# Reshaping a minibinder against ribosomal protein bS20

The target is small ribosomal subunit protein bS20 from Kosmotoga olearia: MPNIKSAAKRVRQNKVRRLRNKSVRTRFRNVTKQLLKAIEINEEPEKVNELLRLSYSVLDKAAKKGVIHKRQASRRKSRLTAKVKAYLEARSAGSAQS

The starting minibinder has 67 residues: ESLYEEAKKMKNLSPALQEIIATLFVMDIVLESGATTEEEQEAIEEEAERLAEEAVAEAKRRLAESQ

Folding the sequences together gives this model.
């Protein structure tokens, strides 16, 4: 029966790559969680946009380092932008001027 | 922590929050995999997106039921 041990063994043998990926992963997780929280509690739109731009920077840097492919980075940025901007517009329109 | 543990702390699951959660899940899995080629990353991304959508749908049901 094939199992995850073979994949885990290979990943372990690429420790340098995993350390580089871990750094990118940690930074991305931190920025993304901040953005998630900011939207959850309806923080200032300026702060939400700032965090969105920071997420762009992290994704672009990850692609530049080769940690993720450029198409992946572009896809994530595009999808985040669409939904976050829609959120901001809906939030603004919901203040009695829909 | 799991994706829907994070969702249980939320006051809502707007489309923006759903996309952020999905993106976090996808990137977490892709980066953990150590995949290096575009094909490997795309395959893992597709599976991760499916799993994220399932997790978000489950979190939405749990949030609605806790009402």
């Amino acid at each position: 029966m094939p199992n995850i041990k073979s994949a885990a063994k290979r990943v372990r043998q690429n420790k340098v790559r995993r350390l580089r990926n871990k750094s990118v992963r940690t930074r991305f997780r931190n920025v993304t969680k901040q953005l998630l929280k900011a939207i959850e509690i309806n923080e200032e739109p300026e702060k939400v946009n700032e965090l969105l731009r920071l997420s762009y920077s992290v994704l672009d840097k990850a692609a530049k380092k080769g940690v993720i492919h450029k198409r992946q980075a572009s896809r994530r940025k595009s999808r985040l932008t669409a939904k976050v901007k829609a959120y901001l517009e809906a939030r603004s329109a919901g203040s009695a001027q829909s | 922590e799991s994706l829907y543990e994070e969702a249980k702390k939320m006051k809502n699951l707007s489309p923006a929050l759903q996309e952020i959660i999905a993106t976090l899940f996808v990137m977490d899995i892709v980066l953990e995999s150590g995949a290096t080629t575009e094909e490997e990353q795309e395959a893992i991304e597709e599976e991760a997106e499916r799993l994220a959508e399932e997790a978000v749908a489950e979190a939405k049901r749990r949030l609605a039921e806790s009402q």

The site is largely helical. Target Phe28, Leu35, Leu36, Ile39 and Leu80 form a nonpolar surface, bordered by Arg25, Arg29, Arg75, Arg76, Arg79 and Lys83 and by a loop from Val67 to His69. The binder lays its second helix along this surface, while its third meets the loop and nearby arginines.

All structures and binding outcomes here are computational predictions rather than measurements. Each step alters the best design so far, called the parent.

## Step 1: Thr23Ile and Glu45Asp

Binder Thr23, in the second helix, rests against target Phe28, Arg76 and Leu80; Glu45, in the third, pairs with target Arg75 and Arg76. The modeled complex suggests that Thr23Ile with Glu45Asp leaves binding about the same, and the parent stays.

Ile23 lies against target Arg79, Leu80 and Lys83, while Asp45 keeps the salt bridges. The shorter acid apparently still reaches its partners.

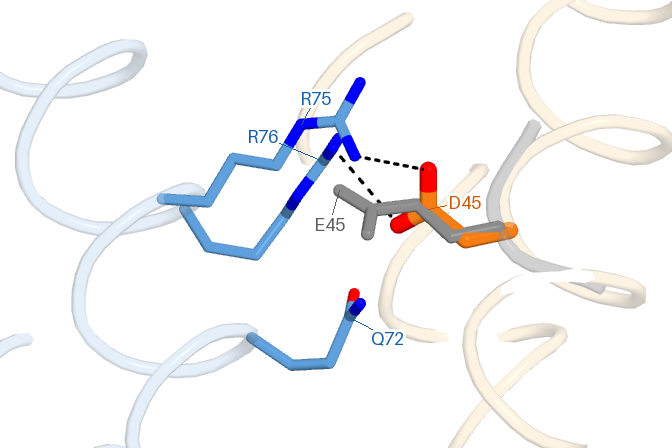
Glu45Asp is shown with the old side chain in gray, the new one in orange, and target Gln72, Arg75 and Arg76 in blue. Dashes in these pictures mark polar contacts in a single prediction; the discussion ignores those that don't recur across predictions.

## Step 2: Asn12Asp, Thr23Ile and Leu24Phe

Binder loop residue Asn12 has no steady partner, Thr23 sits as before, and neighboring Leu24 touches target Arg29 and Thr32. Introducing Asn12Asp, Thr23Ile and Leu24Phe raises predicted affinity, giving a new parent.

Asp12 stays uninvolved, Ile23 repeats its earlier contacts, and Phe24 spreads over target Phe28, Thr32, Leu35, Leu36 and Leu80. Better burial of nonpolar surface is a plausible cause, although no single change is isolated.

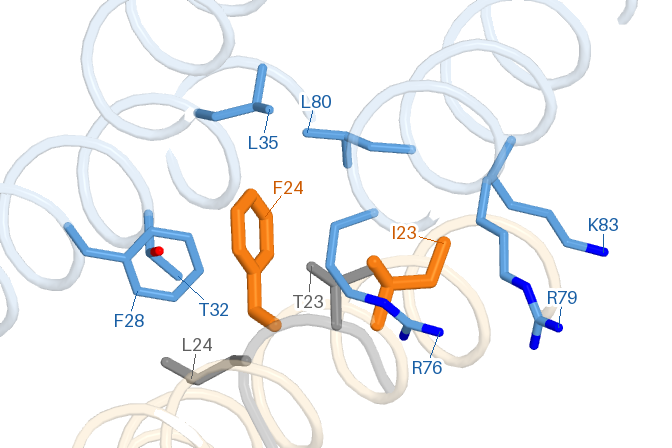
Leu24Phe and Thr23Ile appear with target Phe28, Thr32, Leu35, Arg76, Arg79, Leu80 and Lys83.

## Step 3: Ile23Thr, Met27Ile and Glu45Asp

In the binder's second helix, Ile23 touches target Arg79, Leu80 and Lys83, and Met27 touches target Phe28, Ile68 and Arg76. Binder Glu45 retains its salt bridges. Predicted binding by the Ile23Thr, Met27Ile and Glu45Asp variant trails that of the parent, which is kept.

Thr23 reaches only target Leu80, Ile27 exchanges target Ile68 for Leu59, and Asp45 stays paired. Thinner packing at 23 may contribute, as may replacing flexible methionine with a branched residue.

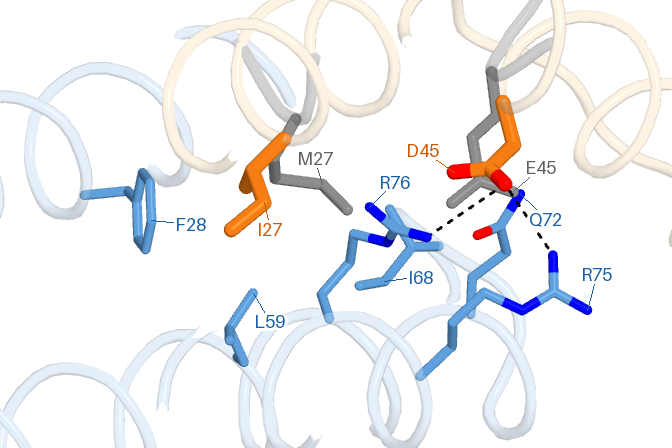
Met27Ile and Glu45Asp appear with target Phe28, Leu59, Ile68, Gln72, Arg75 and Arg76.

## Step 4: Ile21Trp and Thr36Gln

Binder Ile21, in the second helix, contacts target Leu36, and Thr36, in the following loop, contacts target Arg17. Here Ile21Trp and Thr36Gln are examined. Modeled binding is essentially unaffected, and neither is adopted.

Each new side chain keeps its predecessor's partner, suggesting that the added bulk finds little more to hold.

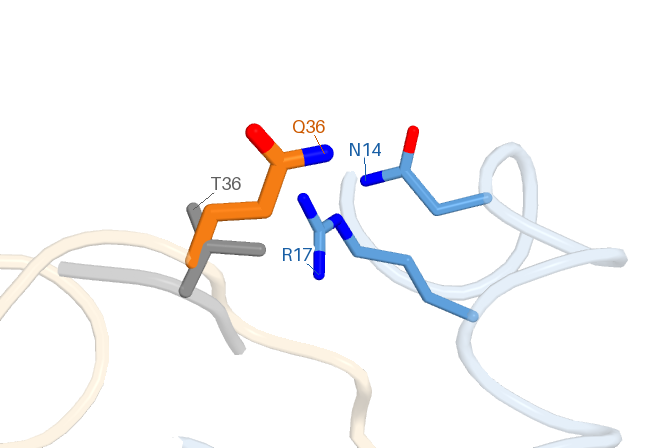
Thr36Gln is drawn with target Asn14 and Arg17.

## Step 5: Glu1Trp, Ile21Val and Met27Tyr

The binder's terminal Glu1 makes a backbone hydrogen bond to target Arg29; Ile21 meets target Leu36, and Met27 target Phe28, Ile68 and Arg76. The modeled complex suggests that Glu1Trp, Ile21Val and Met27Tyr together loosen binding, so the parent stands.

Trp1 leans on target Arg25 and Arg29, Val21 keeps its partner, and Tyr27 adds target Leu59. However, binder Ile20 leaves target Lys83 and Val84, and binder Glu6 loses its salt bridge to target Lys33. Accommodating the rings may disturb the fit elsewhere.

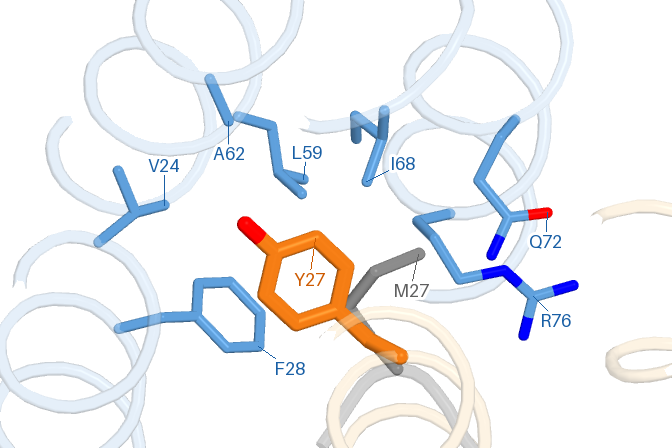
Met27Tyr is shown among target Val24, Phe28, Leu59, Ala62, Ile68, Gln72 and Arg76.

## Step 6: Val26Trp and Glu32Asp

In the binder's second helix, Val26 only grazes target Arg76, while Glu32 pairs with target Arg25. Introducing Val26Trp and Glu32Asp slightly raises predicted affinity, and both are carried forward.

Trp26 reaches target Ile68, Gln72 and Arg76, and Asp32 keeps the salt bridge. The indole probably covers surface that valine cannot, but the binder also shifts on the target, so the small gain has no certain source.

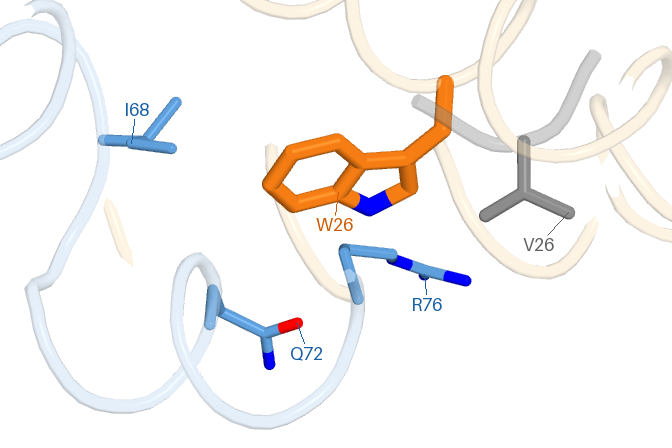
Val26Trp appears with target Ile68, Gln72 and Arg76.

## Step 7: Leu17Tyr and Thr36Glu

Binder Leu17, early in the second helix, nestles against target Leu36 and Ile39; binder Thr36 now lacks a steady partner. Computed binding by the Leu17Tyr and Thr36Glu variant falls below that of the parent, and the pair is dropped.

Glu36 forms a salt bridge with target Arg10, but Tyr17 loses target Ile39, and binder Met10 leaves target Leu36 and Glu40. The disturbed packing may outweigh the new charge pair.

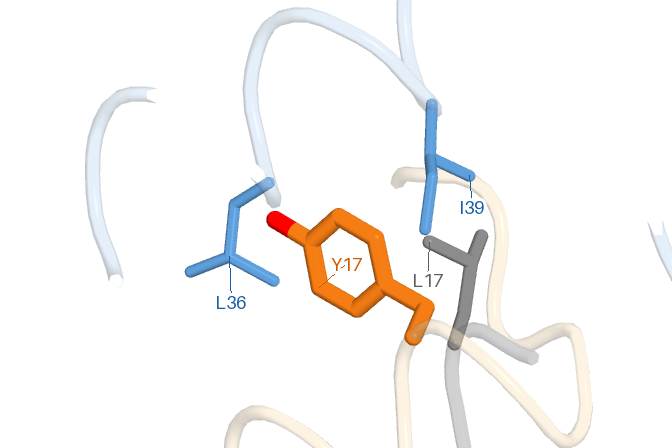
Leu17Tyr is drawn with target Leu36 and Ile39.

## Step 8: Ser2Glu and Glu19Asp

Binder Ser2, in the first helix, hydrogen-bonds to target Lys33. Glu19, in the second, lies along target Arg79, Leu80 and Lys83, pairing with the basic ones. Here Ser2Glu and Glu19Asp are examined. Predicted binding is diminished, and the parent remains.

The binder shifts, and Glu2 pairs with target Arg29. Asp19 keeps the bridge to target Arg79 but loses the Lys83 bridge and the Leu80 contact. Glutamate's extra reach may matter at 19, though either change could be responsible.

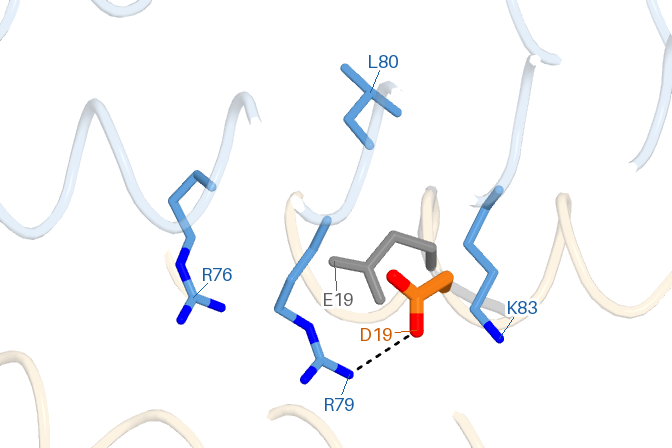
Glu19Asp appears with target Arg76, Arg79, Leu80 and Lys83.

## Step 9: Phe24Ile

In the current parent, binder Phe24 rests only on target Arg29, having lost the nonpolar contacts of step 2. The modeled complex suggests that Phe24Ile tightens binding, and the variant becomes the parent.

Ile24 settles against target Phe28 and Thr32. This change stands alone and so earns the credit. A compact hydrophobic side chain seems to suit the shifted binder better than a ring, illustrating how a position's preference can depend on its surroundings.

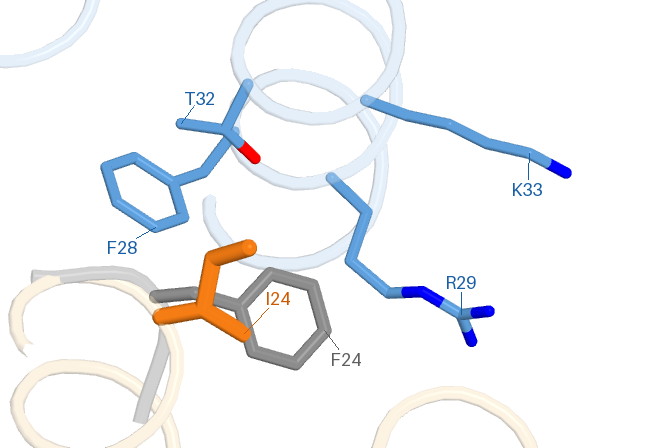
Phe24Ile is shown with target Phe28, Arg29, Thr32 and Lys33.

## Step 10: Thr36Glu and Ile44Ala

Binder Thr36 just brushes target Arg17, and Ile44, in the binder's third helix, makes no lasting contact. Introducing Thr36Glu and Ile44Ala slightly raises expected affinity, and both enter the parent.

Glu36 only skims target Asn14, and Ala44 remains without a partner. An added acid may suit so basic a target, but the contacts do not explain the gain.

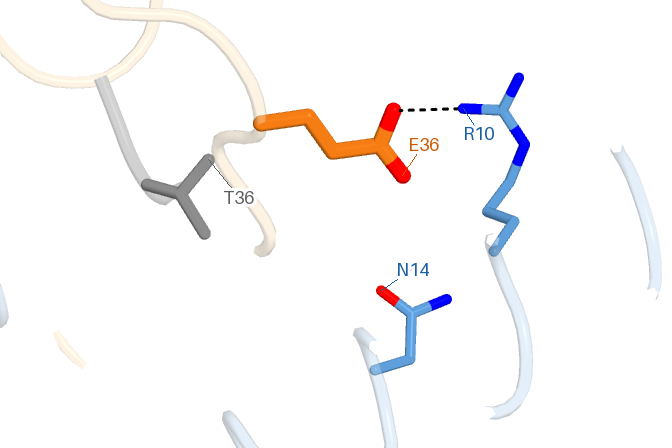
Thr36Glu appears with target Arg10 and Asn14, the old binder overlaid on the new pose.

## Step 11: Leu31His, Gly34Trp and Glu45Gln

Binder Leu31, late in the second helix, touches target Asn21, Arg25 and Val67. In the binder's loop, Gly34 grazes target Arg17, while binder Glu45 now hydrogen-bonds to target His69 and touches Gln72. Here Leu31His, Gly34Trp and Glu45Gln are examined. Predicted binding is greatly diminished, and all are discarded.

The variant cannot be placed reliably, so its contacts are unknown. Lost hydrophobic packing, a constrained loop and a removed charge are all possible causes.

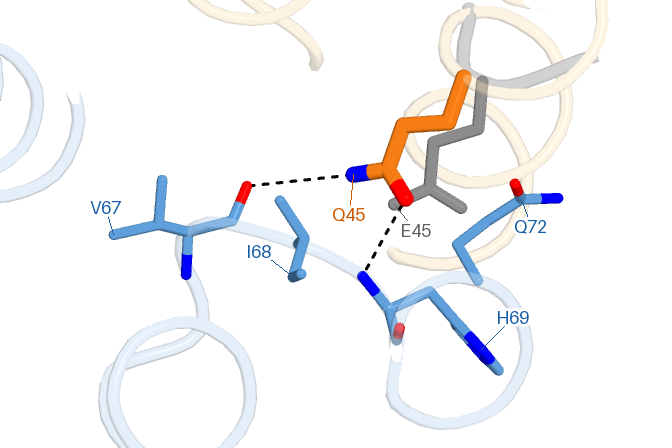
Glu45Gln is drawn with target Val67, Ile68, His69 and Gln72.

## Step 12: Glu49Ala

Binder Glu49, in the third helix, forms salt bridges with target Arg75, Arg76 and Arg79. Modeled binding by the Glu49Ala variant trails that of the parent, so glutamate stays.

Ala49 has no steady partner. The loss probably comes from leaving this arginine cluster without a polar side chain to engage at this position.

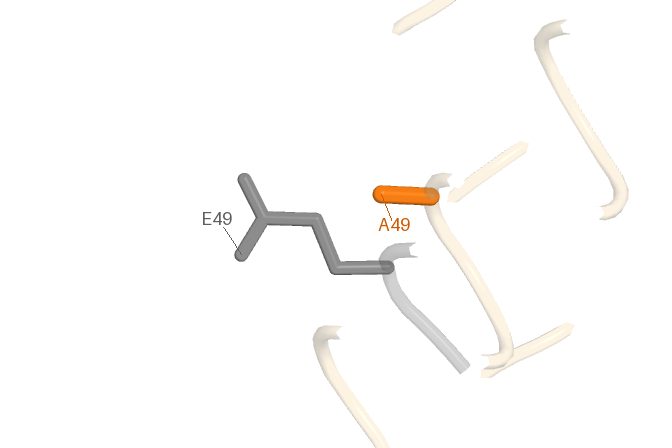
Glu49Ala is shown with the old binder overlaid on the new pose and no target residue near enough to draw.

## Step 13: Leu17Phe and Glu49Tyr

Binder Leu17 contacts target Leu36 and Ile39, and binder Glu49 holds the arginine cluster. The modeled complex suggests that Leu17Phe with Glu49Tyr makes little difference to binding, and the parent is retained.

Phe17 touches only target Leu36. Tyr49 hydrogen-bonds to target Arg76 and Arg79 and lies against the latter. Unlike alanine, tyrosine may replace much of what the acid provides, although the two changes could also offset each other.

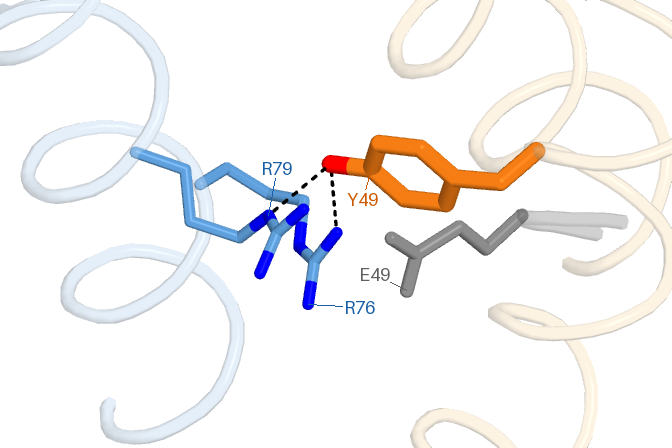
Glu49Tyr appears with target Arg76 and Arg79, the old binder overlaid on the new pose.

## Step 14: Ala16Tyr, Leu17Phe and Ile24Ser

Along the binder's second helix, Ala16 touches target Lys83, Leu17 target Leu36 and Ile39, and Ile24 target Thr32. Introducing Ala16Tyr, Leu17Phe and Ile24Ser sharply lowers predicted affinity, and none is kept.

No trustworthy arrangement of the complex emerges. Since Phe17 is tolerated in step 13, suspicion falls on crowding at 16 or lost hydrophobic bulk at 24, but neither is tested alone.

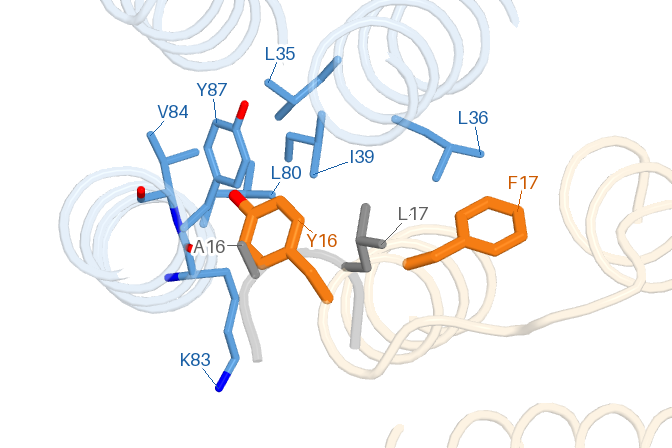
Ala16Tyr and Leu17Phe appear with target Leu35, Leu36, Ile39, Leu80, Lys83, Val84 and Tyr87.

## The resulting design and the target's preferences

The best design overall is that of step 10: ESLYEEAKKMKDLSPALQEIIAIIFWMDIVLDSGAETEEEQEAAEEEAERLAEEAVAEAKRRLAESQ

Relative to the start, it carries Asn12Asp, Thr23Ile, Leu24Ile, Val26Trp, Glu32Asp, Thr36Glu and Ile44Ala. Its predicted binding is far better, with moderate confidence in the modeled interface.

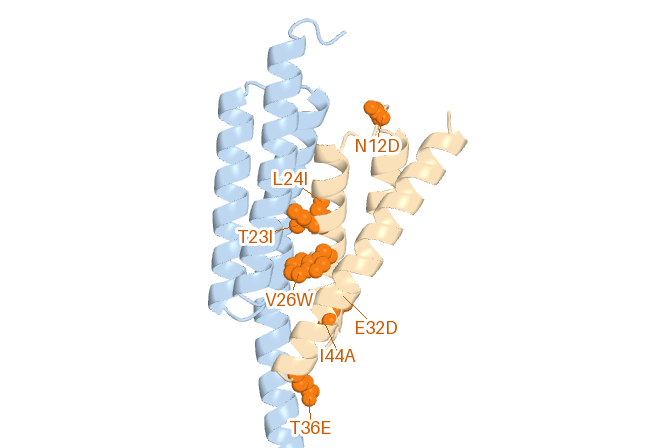
The whole final complex shows the target in pale blue, the binder in pale orange, and side chains that differ from the start as orange spheres.

The predictions favor a hydrophobic face on the binder's second helix. Leu17 and Ile20 cover the region around target Leu36; Ile23, Ile24 and Met27 cover target Phe28, Thr32, Ile68 and Leu80; and Leu31 meets target Val67. In the final arrangement, isoleucine is preferred to phenylalanine at binder position 24, and a large ring at 26 may usefully extend the face.

Around this core, they favor acids facing the target's basic residues: binder Glu19 at target Arg79, Asp28 and Asp32 at target Arg25, and Glu49 at the arginine cluster, where hydrogen-bonding tyrosine also appears tolerable. Binder Gln41 and Glu45 supply hydrogen bonds to the target's loop.

The clearest change to avoid is alanine at binder position 49. With less certainty, because the changes come in groups, the predictions also disfavor shortening Glu19, replacing Met27 with isoleucine or tyrosine, placing tyrosine at 16 or 17, and putting polar residues at 24 or 31.